Q: The target is a bacterial cupin domain-containing protein: MVVEFRFAEKGAEGKLHHHPHIQSTYVKSGRFEFSVDGEKTIVKAGDSFVIPSNVVHGCVCLEPGELIDSFTPRRDDFLV

The starting binder is a nanobody: QVQLQESGGGLVQAGGSLRLSCAVSGSDGSIAELDWYRQAPGKQRELVASLYGDGTTNYADSVKGRFTITRDNAKNTVYLQMNSLKPEDTAVYYCHALLKSLGGRLVMEFYWGQGTQVTVSS

The predicted pose of the binder on its target:
């Protein structure tokens, strides 16, 4: 399942959470501070990374942009 | 055009109650997540409560048992019921939403409201 997340303004947050789905994230545009398992990293357009199953993660938008996330298995909670 | 509009703030005595509303307009009403934050003068913005699309809720320890987040799907509005208010609850309260749009692909977008002032007098 592929989902586009849009962050329209600096300070928009993907709150810290975890899920059993493996997540691959591609930064389509903008700049973000990601927290993955307590480690903070600045990511920008063109960067990509994988978040393993049930690893705690979140982000803060530093410059407006978009993330493209691929989830395996499908995020059924997004389809309700 | 999507907009989040908070209302229901004001001045209230300690021990009193207020109900905040966050009305979502310009959307088909698909709220994947809605959060209430607050920011007191000179402080960092803090998460107060969250409501997810599956109906689960979460609360900051400082408000647990006093605040309740609920949703009215017919009005596309999320409420924060604030009971037993204390002077330390004084802040600007913001709603923050992750809105789902459906089309050729699933798009999720974060929005902020403009904020509503809550002042609790002793």

A: All structures and outcomes here are computed rather than measured, so real binding may differ.

Q: Numbering each chain sequentially, would you expect Gly53Asp to help the binder engage the target?

A: No, predicted engagement seems unaffected. This CDR2 glycine only grazes target Val80, and aspartate finds no lasting partner.

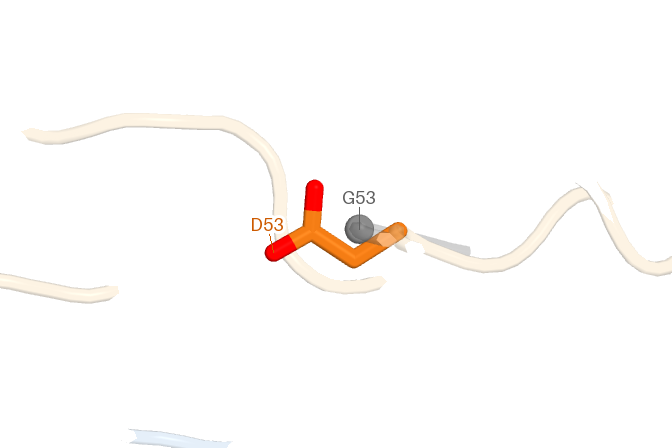
Gly53Asp, old in gray and new in orange, with no target residue (blue elsewhere) near enough to draw. Here and below, any dashes link polar atoms that lie close in one sampled model; a bond that most other predictions lack is treated as absent in the text.

Q: Before I order Lys100Arg with Val107Ile, do they hurt binding?

A: No, they are predicted to be essentially neutral. In CDR3, arginine loses lysine's hydrogen bonds to the backbone of target Phe78 and Val80, while isoleucine packs against target Glu4 as well as Arg6. Loss and gain may cancel.

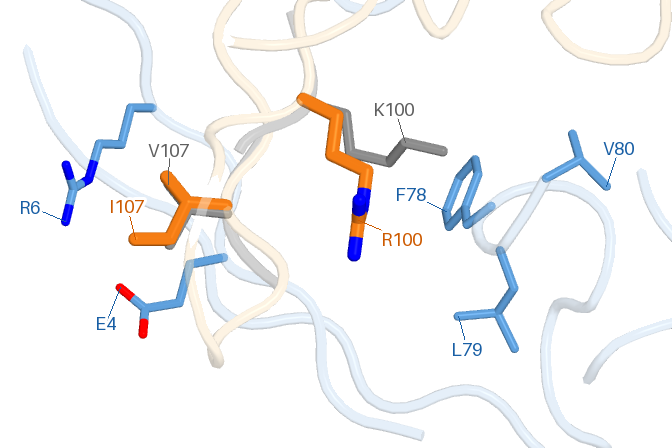
Lys100Arg and Val107Ile with target Glu4, Arg6, Phe78 and Val80.

Q: After Gly53Ala, does the binder bind more or less avidly?

A: Apparently neither; modelled binding looks unchanged. Alanine, like glycine, merely brushes target Val80.

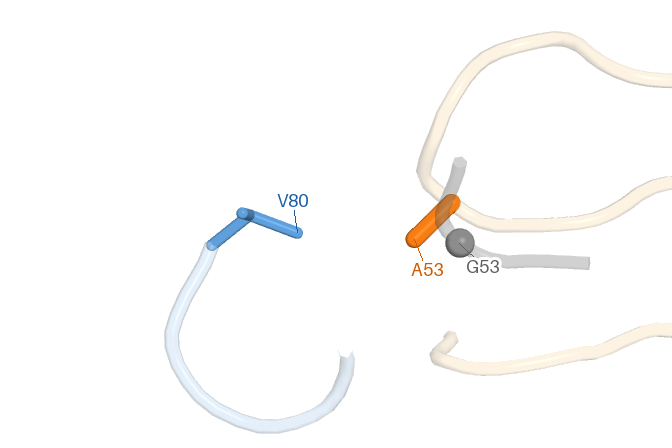
Gly53Ala with target Val80.

Q: Should Glu33Met with Met108Leu help engagement?

A: No, they are expected to hinder it. Glu33 in CDR1 forms a salt bridge with target Lys15, which methionine cannot do, and Met108 in CDR3 lies against target Val3, Phe5 and Phe78. The mutant cannot be placed reliably, and either replacement could be responsible.

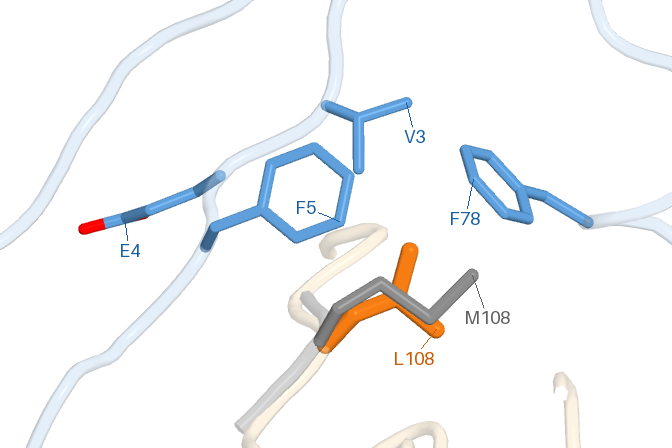
Met108Leu with target Val3, Glu4, Phe5 and Phe78.

Q: Does Tyr52Phe hurt binding?

A: No, the prediction is essentially neutral. Either CDR2 ring only skims target Lys15, so the hydroxyl seems dispensable here.

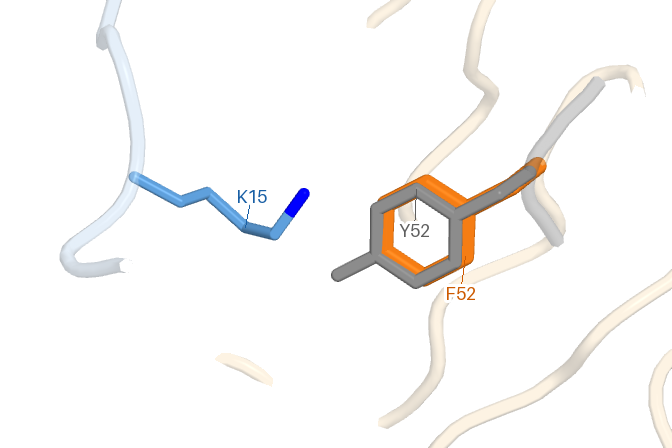
Tyr52Phe with target Lys15.

Q: Is binding tighter or looser after Tyr52Pro with Leu106Val?

A: Neither, by prediction. Proline drops a marginal contact with target Lys15. In CDR3, valine keeps target Val3 and the backbone hydrogen bond to Glu4 but no longer reaches Phe78. New contacts, including a hydrogen bond from binder Ser50 to target Lys15, may compensate.

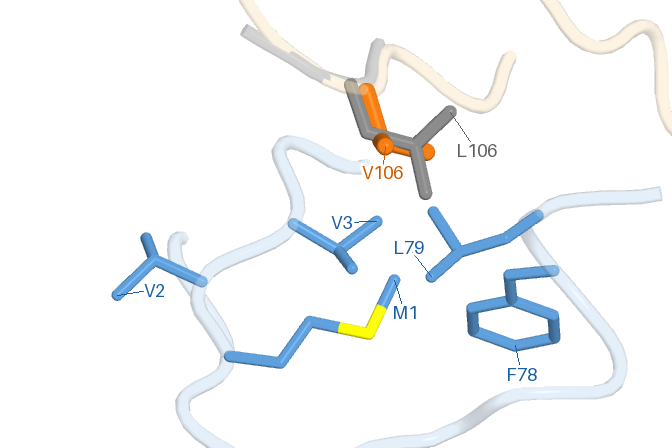
Leu106Val with target Met1, Val3 and Phe78.

Q: Would you expect Tyr52Arg with His96Phe to help?

A: No, predicted engagement weakens. His96 in CDR3 rests against target Glu13, and the mutant's contacts are uncertain. Phenylalanine might fit poorly there, or arginine might repel target Lys15.

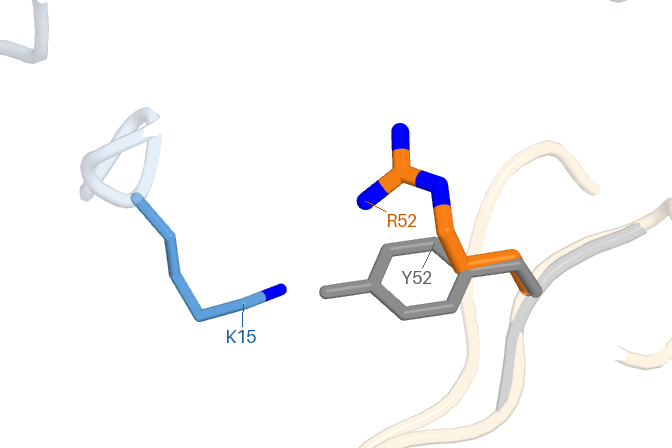
Tyr52Arg laid onto the earlier design's pose, with target Lys15.

Q: Before Leu106Ile with Glu109Asp goes on the order sheet, does binding suffer?

A: No, the pair is predicted to help, and this mutant replaces the start as the working design. Isoleucine trades target Phe78 for Met1 while keeping Val3. In CDR3, Glu109 only packs against target Arg6, whereas aspartate adds a salt bridge, perhaps because its shorter chain positions the charge better. Either replacement may contribute.

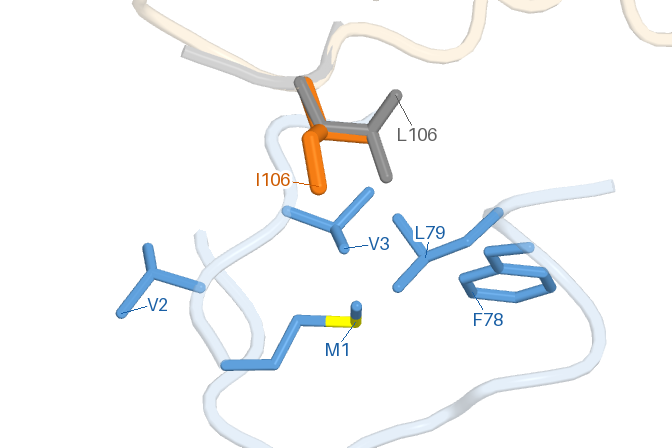
Leu106Ile with target Met1, Val3 and Phe78.

Q: After Asp109Gly, is binding more or less avid?

A: Less avid, the prediction suggests. Glycine gives up both the packing and the salt bridge with target Arg6, which argues that aspartate's side chain matters.

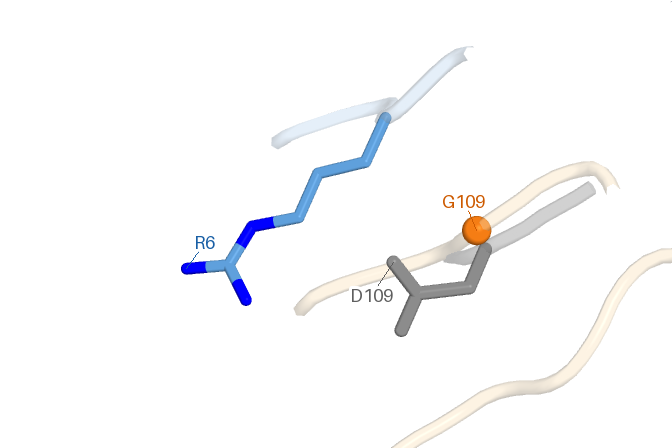
Asp109Gly with target Arg6.

Q: Should Asp35Phe with His96Leu improve engagement?

A: No, they are expected to hinder it greatly, leaving no dependable placement. His96 now only grazes target Glu13, but Asp35 in CDR1 forms a salt bridge with target Lys15. Exchanging that charge for a bulky ring is the likelier cause.

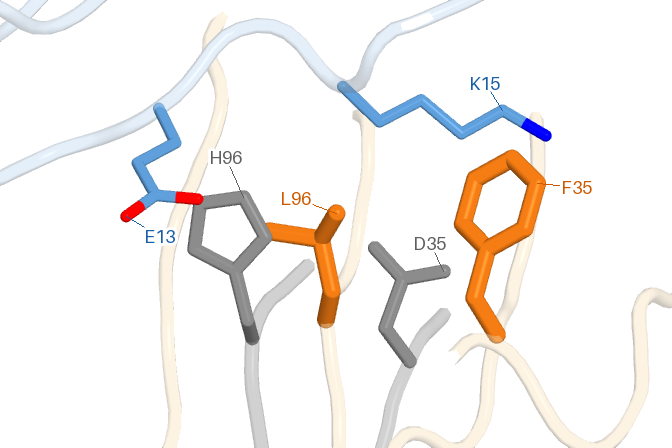
Asp35Phe and His96Leu with target Glu13 and Lys15.

Q: Does His96Leu with Phe110Tyr hurt binding?

A: No, predicted binding improves greatly, and both enter the working design. Leucine packs against target Ala12 in place of histidine's faint touch on Glu13. In CDR3, tyrosine keeps target Phe7, Glu13 and the backbone hydrogen bond with Arg6, exchanging Phe5 and Gly14 for Ala12. Snugger packing around that alanine may outweigh the hydrogen bonds that binder Ser50 and Tyr52 lose to target Lys15, though the credit belongs to the pair.

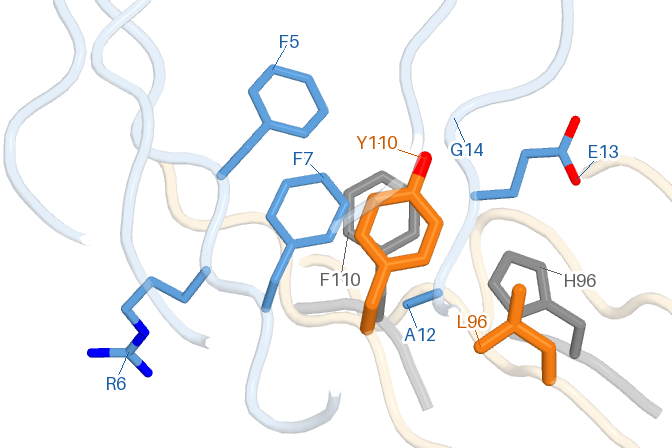
Phe110Tyr and His96Leu with target Phe5, Phe7, Ala12 and Glu13.

Q: Does Leu102Met make binding more or less avid?

A: Less avid, according to the prediction. Both side chains at this CDR3 position lie against target Leu79, so the contacts don't explain the drop.

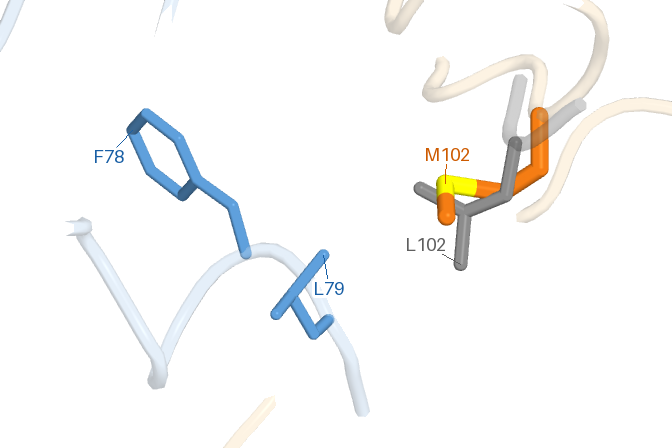
Leu102Met with target Phe78 and Leu79.

Q: Would Tyr52Met with Met108Tyr help the binder engage?

A: No, modelled engagement falls sharply, and the mutant's position is uncertain. Tyr52 now packs against target Lys15, and Met108 against target Phe5 and Phe78. A rigid ring may not fit where flexible methionine does, although neither replacement is isolated.

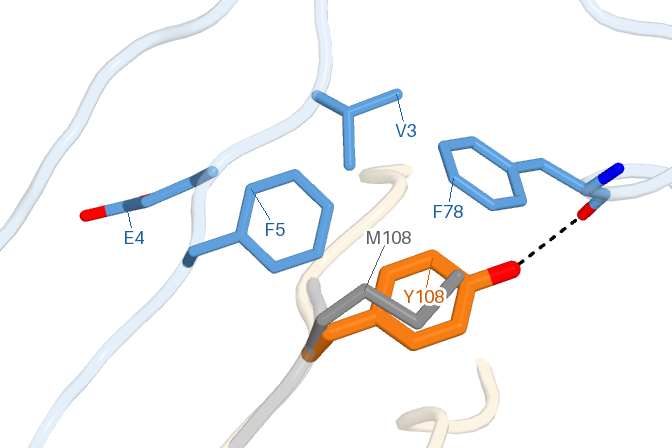
Met108Tyr with target Val3, Phe5 and Phe78.

Q: Before I order Leu96Val, does it hurt binding?

A: Yes, predicted binding suffers badly. Valine loses leucine's contact with target Ala12. Binder Tyr110 also loses target Ala12 and Glu13, and binder Asp35 its salt bridge to target Lys15. Leucine's longer reach seems to support this whole patch.

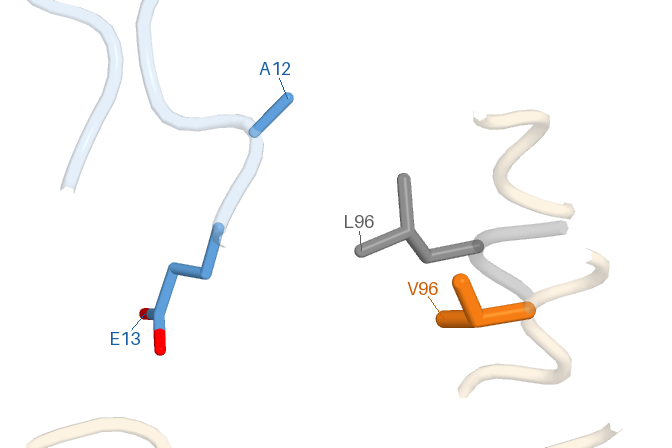
Leu96Val with target Ala12 and Glu13.

Q: After Asp35Pro with Tyr52Arg, is binding stronger or weaker?

A: Far weaker in the prediction. Proline abandons the salt bridge to target Lys15 and may distort the binder's strand. Arginine leaves that lysine to pair with target Asp77, but also approaches the like charge of target Arg75.

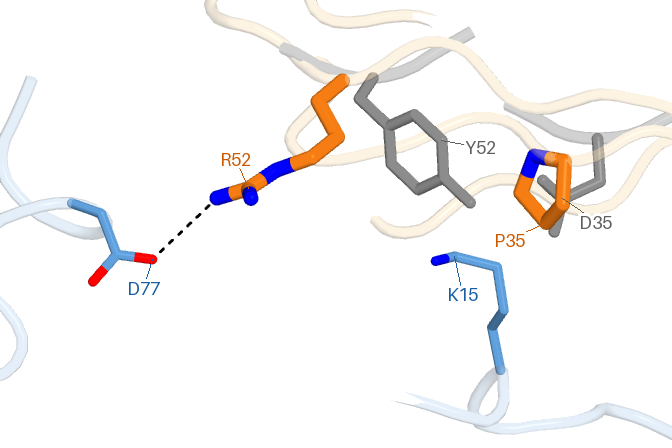
Tyr52Arg and Asp35Pro with target Lys15 and Asp77.

Q: Would you expect Asp35Lys with Ile106Leu to help?

A: No, they are predicted to hinder engagement severely, with no trustworthy arrangement of the complex. Ile106 contacts target Met1 and Val3, but leucine merely restores the starting residue. Suspicion falls on Lys35, which would put a positive charge beside target Lys15.

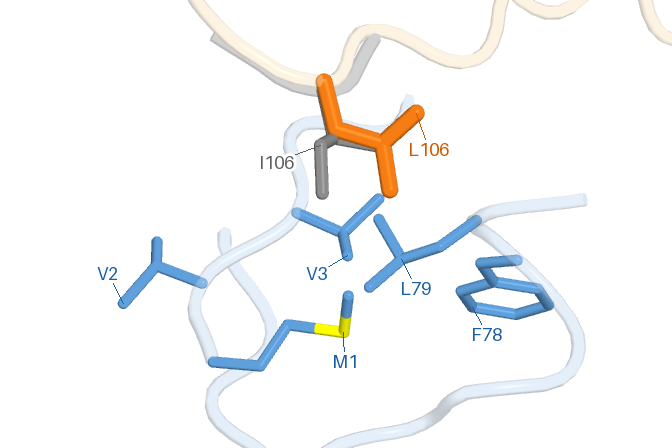
Ile106Leu with target Met1, Val3 and Phe78.

Q: Does Tyr52Thr with Tyr110Ser harm binding?

A: Yes, computed binding suffers greatly. Serine retains the backbone pairing with target Arg6 but loses the ring's packing against Phe7, Ala12 and Glu13. Threonine scarcely reaches target Lys15, and binder Asp35 loses its salt bridge. Since position 52 tolerates proline in an earlier mutant, the missing ring at 110 probably matters more.

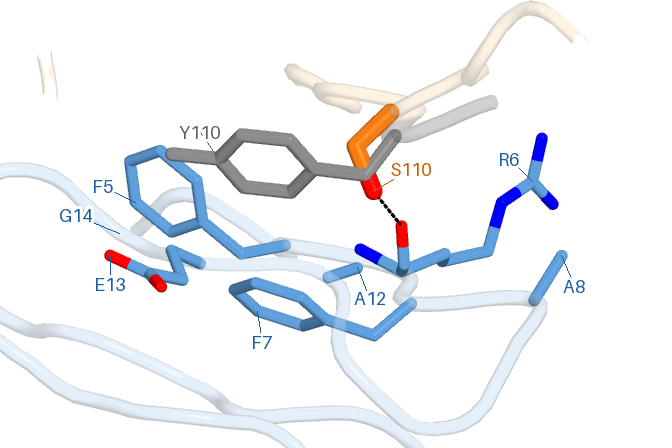
Tyr110Ser with target Arg6, Phe7, Ala12 and Glu13.

Q: After Ala32Phe, does the binder bind more or less avidly?

A: More avidly, by prediction, so it joins the working design. This CDR1 alanine has no persistent contact, whereas phenylalanine reaches target Phe78, plausibly burying more nonpolar surface. Binder Ser50 also takes over from Leu47 in packing against target Lys15.

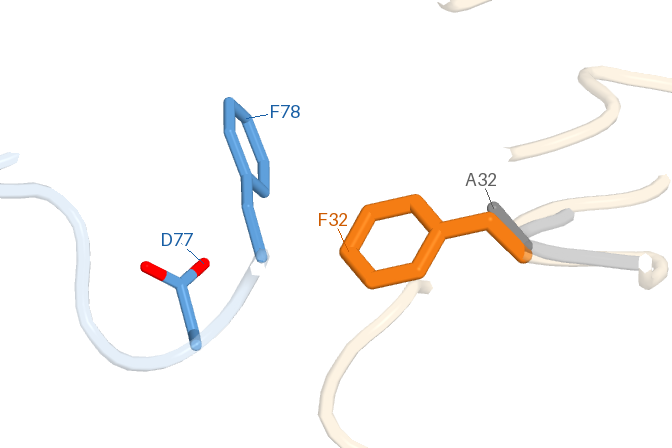
Ala32Phe with target Asp77 and Phe78.

Q: Which design comes out best overall?

A: The one carrying Ala32Phe, His96Leu, Leu106Ile, Glu109Asp and Phe110Tyr. It has a confidently modelled interface and is predicted to bind far better than the start.

Its sequence is: QVQLQESGGGLVQAGGSLRLSCAVSGSDGSIFELDWYRQAPGKQRELVASLYGDGTTNYADSVKGRFTITRDNAKNTVYLQMNSLKPEDTAVYYCLALLKSLGGRIVMDYYWGQGTQVTVSS

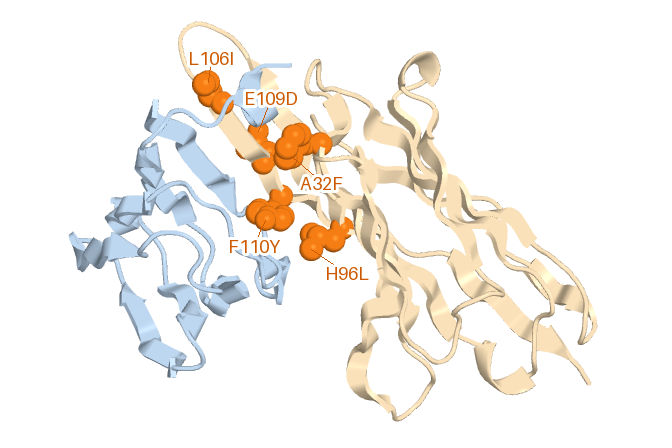
The final complex, target pale blue and binder pale orange, with side chains that differ from the start as orange spheres.

Q: What does this target want from a binder?

A: The predictions favor a CDR3 whose backbone, at 106, 108 and 110, pairs with target Glu4 and Arg6. Its side chains supply largely nonpolar packing: Ile106 against target Met1 and Val3, Met108 against target Phe5 and Phe78, Leu102 against target Leu79, and both Leu96 and the Tyr110 ring against target Ala12. In CDR1, phenylalanine at 32 adds to the cover over target Phe78.

They also favor acidic residues facing the target's positive charges, with binder Glu33 and Asp35 at target Lys15 and binder Asp109 at target Arg6. Binder positions 52 and 53 look more tolerant, at least in the starting design.

They disfavor valine at 96, methionine at 102 and glycine at 109. On the evidence of paired replacements only, they also argue against removing the acids at 33 and 35, replacing Met108 or losing the ring at 110.